# A minibinder against a DUF6647 domain-containing protein

The site on this DUF6647 domain-containing protein from Paracoccaceae posed a mixed chemical problem. Its helices offered nonpolar surface bordered by charged side chains, while a neighboring loop exposed backbone groups available for hydrogen bonding. A binder had to cover the greasy surface without stranding the polar groups around it. All structures and binding effects described here were computed, and none was measured.

Target: MRSSAAALALSLCLAPPALAGSCAGMGDLLTFIEAEGGYSVPSDCPTVDRSDLLASVPALRSQVGAFIPATGHILLAHDLDTDSTLGRSYLLHELVHAAQYRSGAQLHVRCEGELEREAYRLQTSWLRQKGEFREAMLLDWAADALGRCPGDKMAMDY

Starting binder, 66 residues: EPSEKELVKVVKSEAERAKRLKEKQKIVASLSPEARETYDQFMKMGFSLDSVLAILDSLEKKAKRR

In silico complex, binder last:
């Protein structure tokens, strides 16, 4: 069952394990984002769809996941395995963006790079808790390179 | 219906894209063994070519500061 068979995924979503804002397959991630990032667990489950469009947009930073601010939707590549630890961390990354935009955090940053840095840092913190230290180190490098504001490019490496 | 000026603009734009791609390919071909290992890991993780090159550039600049 993928986005094209949404009825099955939505049915599983309707039987969540967590208390508030429970969503099948992502409740642990939403709880982590609240505990470590300070973003409240939402009352409505974030919408997650699978899409081939990610591979067709070369300017995208990542070809495995994206958050769409205009709709509030998350897109994941069809072949991203969210049952694997690394793949699940990419879903976490996009859920951070959903939380940022839901809370209005994008209105209080100097640039989008600060949102990206936070998303990568929460992702790597989660990966370290799962024992994935090498992947966390690689994604911290991405945070440093891709989480910059234009005015900070010489100073922000610290 | 396209004018001669429009056709020339399209050809120049394609040439500029091809030149930029060729420059990126030269950078990739010249990567040190350490940089290539990092490049391979990020490409496997699904990052775009431009993102991977930005990450490699950031790492090189950090190394020079030390």
């Amino acid at each position: 069952m993928r986005s094209s068979a949404a009825a099955l995924a939505l049915s599983l979503c309707l039987a969540p394990p967590a208390l508030a804002g429970s969503c099948a397959g992502m409740g642990d991630l939403l709880t982590f984002i609240e505990a470590e990032g300070g973003y409240s667990v939402p009352s409505d489950c974030p919408t997650v769809d699978r899409s081939d469009l990610l591979a067709s947009v070369p300017a995208l930073r990542s070809q495995v996941g994206a958050f769409i601010p205009a709709t509030g939707h998350i897109l994941l590549a069809h072949d991203l395995d969210t049952d694997s630890t690394l793949g699940r961390s990419y879903l976490l990354h996009e859920l951070v963006h959903a939380a940022q935009y839901r809370s209005g955090a994008q209105l209080h940053v100097r640039c989008e790079g600060e949102l990206e840095r936070e998303a990568y840092r929460l992702q790597t913190s989660w990966l370290r808790q799962k024992g994935e230290f090498r992947e966390a180190m690689l994604l911290d490098w991405a945070a440093d390179a891709l989480g910059r504001c234009p005015g900070d490019k010489m100073a922000m490496d610290y | 219906e396209p004018s001669e000026k429009e056709l020339v603009k399209v050809v120049k734009s394609e040439a500029e894209r091809a030149k930029r791609l060729k420059e990126k390919q030269k950078i990739v071909a010249s990567l040190s063994p350490e940089a290539r290992e990092t490049y391979d890991q990020f490409m496997k993780m699904g990052f775009s070519l431009d993102s991977v090159l930005a990450i490699l550039d950031s790492l090189e600049k950090k190394a020079k500061r030390r």

Each round modified the incumbent, the best design so far, and was judged against it. Residues belong to the binder unless marked as the target's.

## Helix 2 and the following loop

Round 1 combined F42A, F47E and S48E. F42 had rested against target L138 and W141, F47 lay among target Y120, L139, A142 and L146, and S48 hydrogen-bonded to the backbone of target L60 and R61. Under these substitutions, predicted affinity fell sharply. No reliable complex emerged, plausibly because two rings were lost and a charge entered a largely nonpolar pocket.

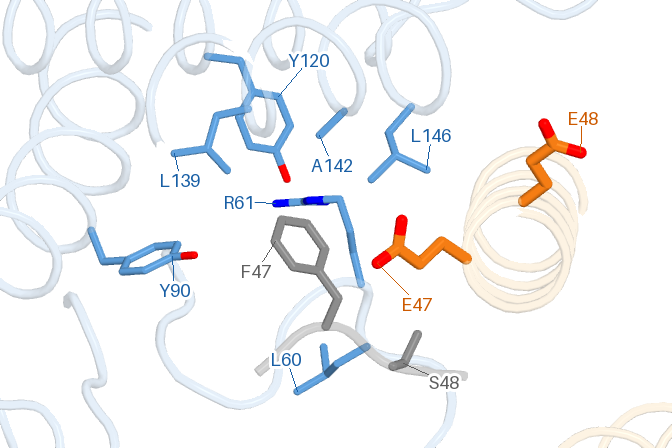
F47E and S48E overlaid on the earlier pose near target R61, Y120 and L139, with old side chains gray, new ones orange and target residues blue. The close-ups each come from a single predicted structure, whose polar contacts are dashed; the text follows the consensus of the predictions, so the two can differ.

Round 2 tried Q41Y and M45K. Q41 had hydrogen-bonded to target R134, while M45 contacted target L138 and L139 and bonded through its backbone to target Y90. With both introduced, the predicted verdict was severe impairment. The binding mode became uncertain. Lysine probably suited the leucines poorly, although the tyrosine may have contributed.

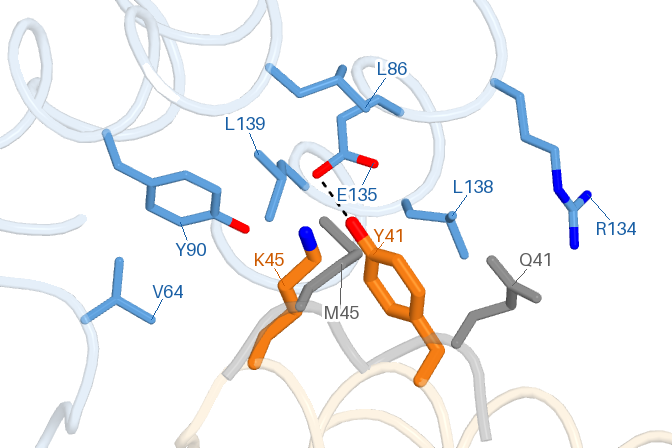
M45K and Q41Y with target Y90, R134, L138 and L139.

## Helix 3 and its neighbors

Round 3 made L59I and K62Y, where L59 had leaned on target W141 and K62 formed a salt bridge with target D144. With this pair, the binder likely ranked far below the incumbent. It could not be placed reliably. Tyrosine could not preserve the charge pair, and isoleucine's branching may have fitted the tryptophan less well.

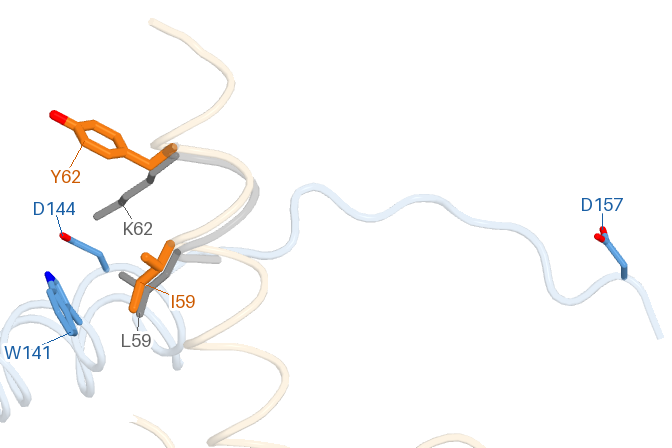
K62Y and L59I beside target W141 and D144.

Round 4 introduced I55E and R65N. I55 had covered target A142, A145 and L146, and R65 had lain against target Y158. The variant was predicted to bind much worse. No dependable pose was found, and the cost of burying a carboxylate against nonpolar side chains was the likeliest explanation.

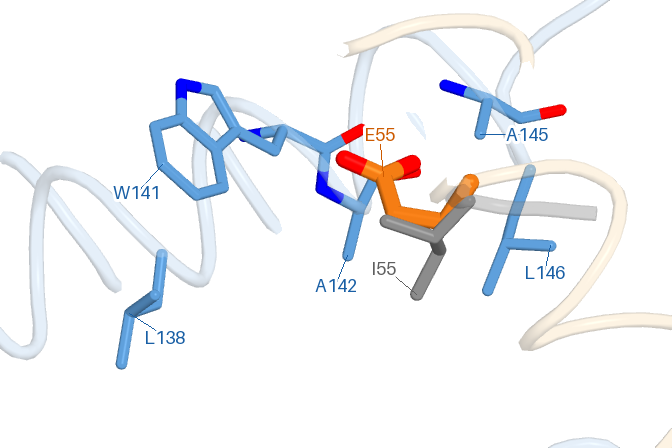
I55E overlaid on the earlier pose near target A142, A145 and L146.

Round 5 paired Q41A with A54I. Q41 had supplied the hydrogen bond to target R134, and A54 only grazed target A145 and L146. Under these substitutions, modelled affinity rose, and the variant became the incumbent. A41 merely brushed target R134 and L138, but I54 settled against target A145 and L146. Added nonpolar contact may have outweighed the lost bond, though neither substitution was tested alone.

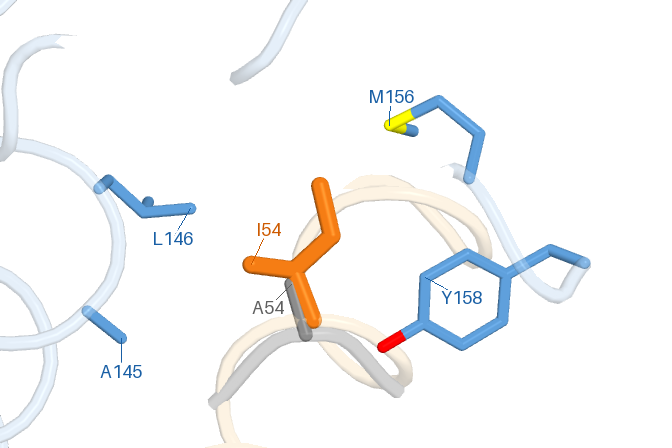
A54I beside target A145 and L146.

## Side chains facing the target's helices

Round 6 tested F47Y and I55Y, at positions that had shared target A142 and L146. With both tyrosines introduced, the computed verdict was a large impairment. The complex was poorly defined. A buried hydroxyl at 47 or excess bulk at 55 could have disrupted the close fit.

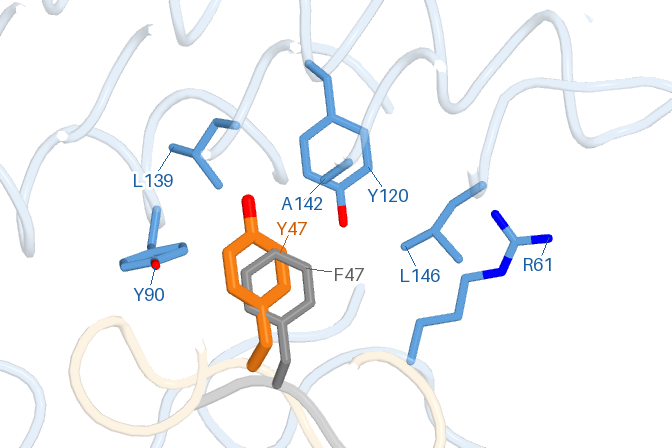
F47Y overlaid on the earlier pose among target Y120, L139, A142 and L146.

Round 7 made L53F and L59F. L53 had no lasting target contact, whereas L59 touched target W141. With these substitutions, the binder was expected to rank well below the incumbent. F59 still met target W141 and F53 stayed off the interface, so the contacts did not explain the loss.

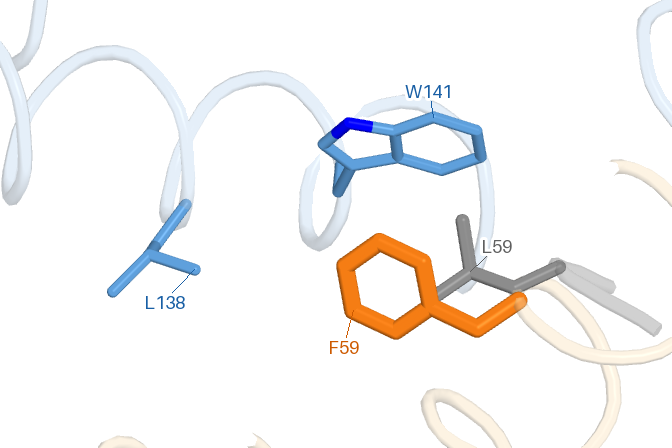
L59F near target L138 and W141.

Round 8 combined F42I and F47N, replacing the ring against target L138 and W141 and the ring among target Y120, L139, A142 and L146. The variant bound far worse in the prediction. It had no trustworthy pose. Small, polar asparagine probably left the pocket underfilled, while isoleucine offered no flat aromatic face.

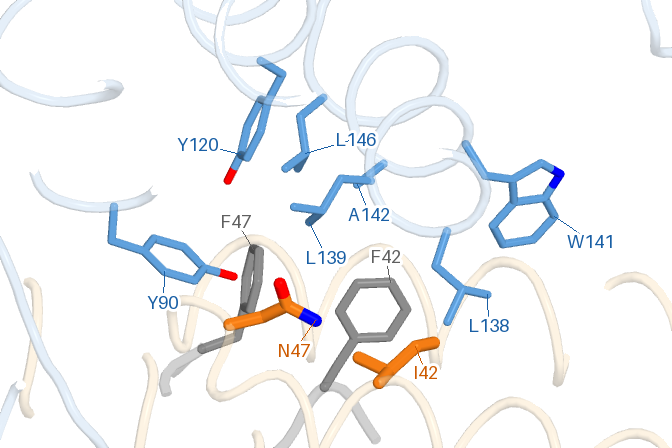
F47N and F42I with target Y120, L138, L139 and W141.

Round 9 introduced S51I and S58L. S51 had hydrogen-bonded to the backbone of target R61 and touched target R61 and L146, while S58 contacted target A145. Under these substitutions, expected affinity dropped steeply. Where the binder sat was unclear. Isoleucine lacked the serine's hydroxyl, and leucine may have suited the polar rim near target R148 poorly.

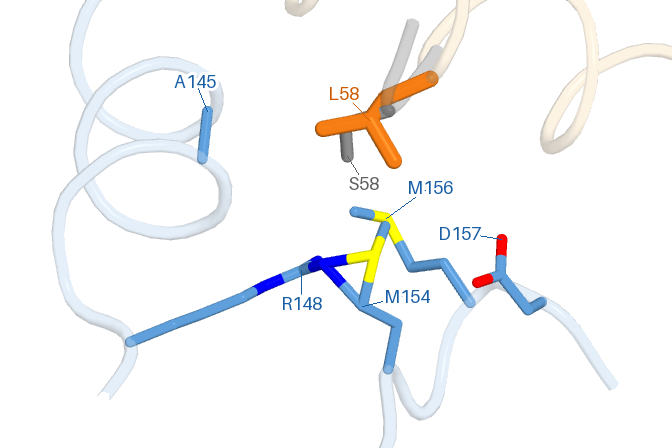
S58L near target A145, R148 and M154.

Round 10 tried F42M and L59M. Both original residues had touched target W141, and F42 also met target L138. With the methionines introduced, the predicted verdict was a major impairment. M42 retained only target L138, M59 kept target W141, and K62 gained contact with that tryptophan, but F47 lost target L146. Flexible chains may have supported the interface less firmly.

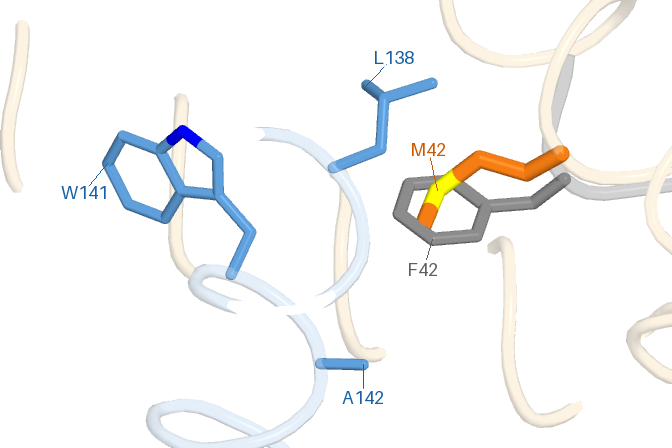
F42M beside target L138, W141 and A142.

Round 11 paired F42Y with S58D. F42 had lain against target L138 and W141, and S58 against target A145. With this pair, the binder likely ranked above the incumbent, which it replaced. Y42 gave up target W141 but stayed against target L138 and hydrogen-bonded to its backbone. D58 contacted target A145 and M154 and formed a salt bridge with target R148. Either new polar interaction, or both, could have accounted for the gain.

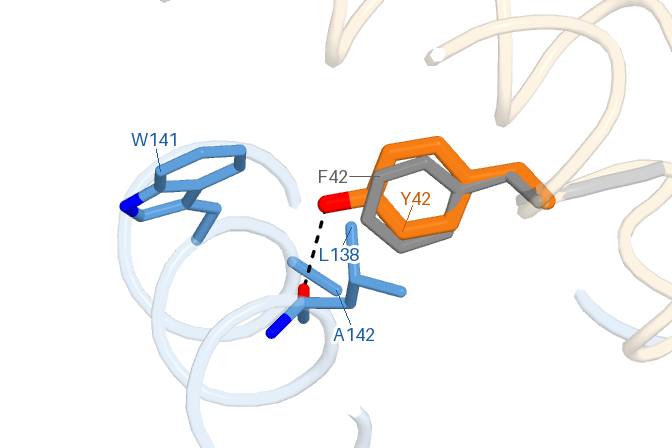
F42Y beside target L138, W141 and A142.

## The loop and outlying positions

Round 12 made G46A and R66S. G46 had formed a backbone-to-backbone hydrogen bond with target Q63, while R66 had no persistent contact. The variant was modelled to bind much worse. The binder shifted, A46 only skimmed target V64 and Y90, and the bond to target Q63 disappeared, as did one from S48 to the backbone of target R61. This turn probably needed glycine's small size or conformational freedom.

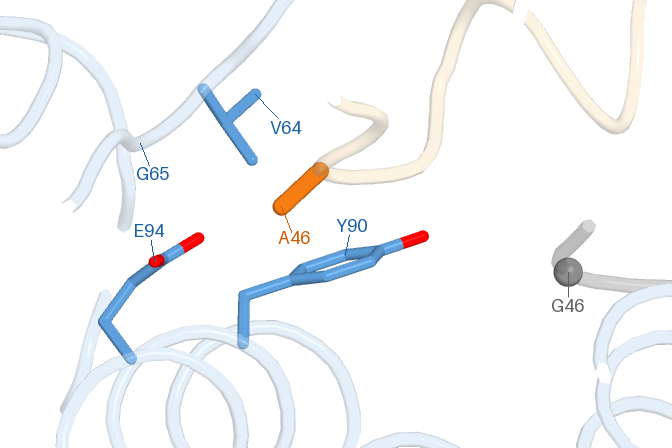
G46A near target V64 and Y90, with the old binder overlaid on the new pose.

Round 13 combined E1M, L7G and T38I. None of these positions held a stable target contact in the incumbent, although T38 had touched target W141 in the starting design. Under these substitutions, predicted affinity increased, and all three were carried forward. M1 and G7 remained off the interface, and I38 lightly brushed target W141. So faint a contact did little to explain the gain.

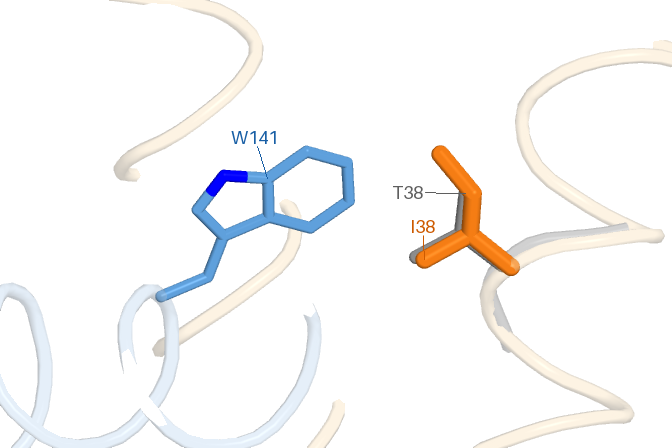
T38I beside target W141.

Round 14 tested I38L, G46W and S48D. I38 had grazed target W141, while G46 and S48 hydrogen-bonded to the backbone of target Q63 and R61, respectively. With these introduced, the computed verdict was heavy impairment. No clear binding mode remained. Tryptophan may have distorted a turn where alanine had also accompanied a loss, and aspartate could not donate a hydrogen bond as serine's hydroxyl could.

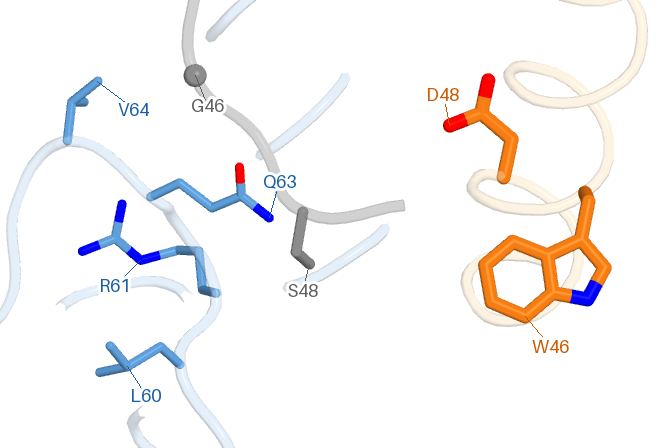
S48D and G46W overlaid on the earlier pose near target L60, R61, Q63 and V64.

## The nonpolar patch and its rim

Round 15 introduced I55K and D58A. I55 had covered target A142, A145 and L146, while D58 touched target A145 and paired with target R148. With these substitutions, the binder likely ranked far beneath the incumbent. Its placement was unreliable. Alanine could not keep the salt bridge, and lysine, like glutamate earlier, probably put a charge where nonpolar packing was needed.

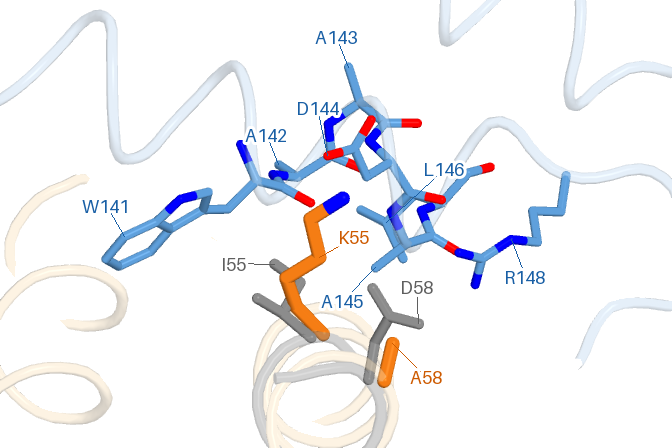
I55K and D58A overlaid on the earlier pose near target A142, A145, L146 and R148.

Round 16 made Y42L, S51I and K62A. The original residues had bonded, respectively, to the backbone of target L138, the backbone of target R61 and the charged side chain of target D144. The variant was predicted to bind far worse. L42 still touched target L138 and I51 met target R61 and L146, but all three polar links vanished. I38 gained contact with target W141 and A41 with target L138, whereas F47 lost target L146, I54 lost target A145, and S48 lost its backbone-to-backbone bond with target R61. The added nonpolar contact apparently could not compensate.

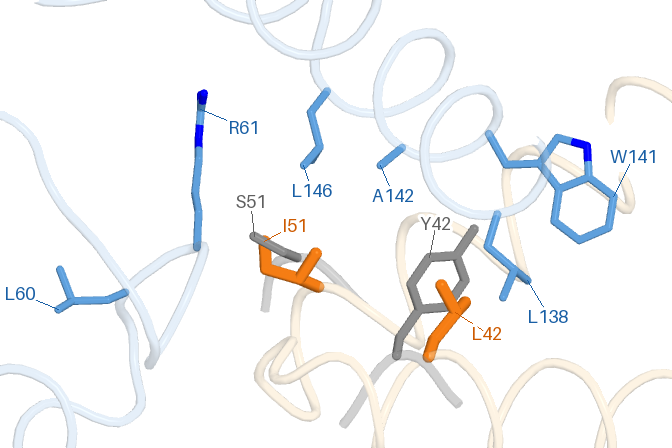
S51I and Y42L with target R61, L138 and L146.

Round 17 paired Y42V with I54A. Y42 had contacted and hydrogen-bonded to target L138, and I54 had covered target A145 and L146. Under these substitutions, modelled affinity fell a long way. No convincing complex formed, perhaps because shrinking both side chains removed nonpolar contact along with the hydrogen bond.

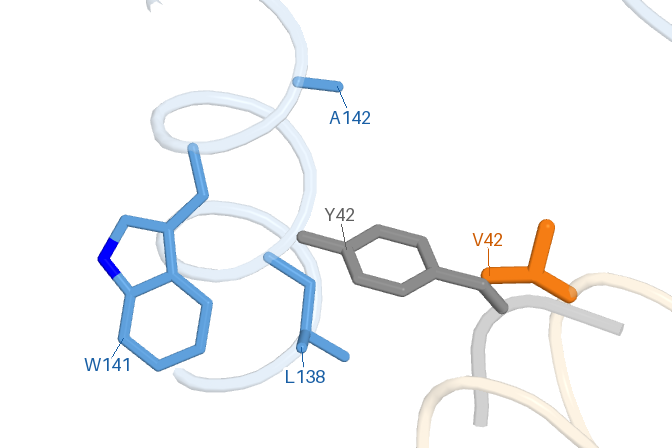
Y42V overlaid on the earlier pose near target L138, W141 and A142.

## What the target wants

The best design came from round 13 and carried E1M, L7G, T38I, Q41A, F42Y, A54I and S58D. It was predicted to bind far better than the starting design, with a confidently modelled interface.

Final binder: MPSEKEGVKVVKSEAERAKRLKEKQKIVASLSPEAREIYDAYMKMGFSLDSVLIILDDLEKKAKRR

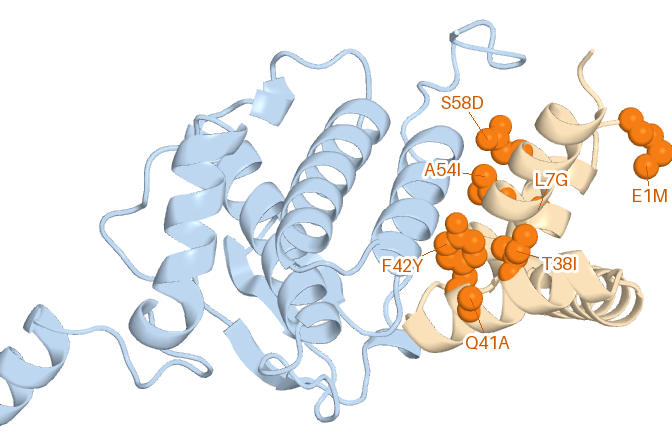
The final complex, with the target pale blue, the binder pale orange and side chains differing from the start as orange spheres.

Because substitutions came in groups, individual preferences remained inferences. The predictions favored a nonpolar center: M45 against target L138 and L139, F47 in the pocket by target Y120, I54 and I55 over target A145 and L146, and L59 against target W141. At position 42 they favored an aromatic ring, with tyrosine also reaching the backbone of target L138.

Around that center, they favored G46 and the small serines S48 and S51 for bonding to the target's loop backbone, an acid at 58 for target R148, and a base at 62 for target D144. They argued against charges at 45, 47 or 55, any side chain at 46, nonaromatic residues at 42, and trading the rim's polar links for hydrophobic bulk. Even conservative replacements at 47 and 59 appeared only in variants with much weaker predicted binding.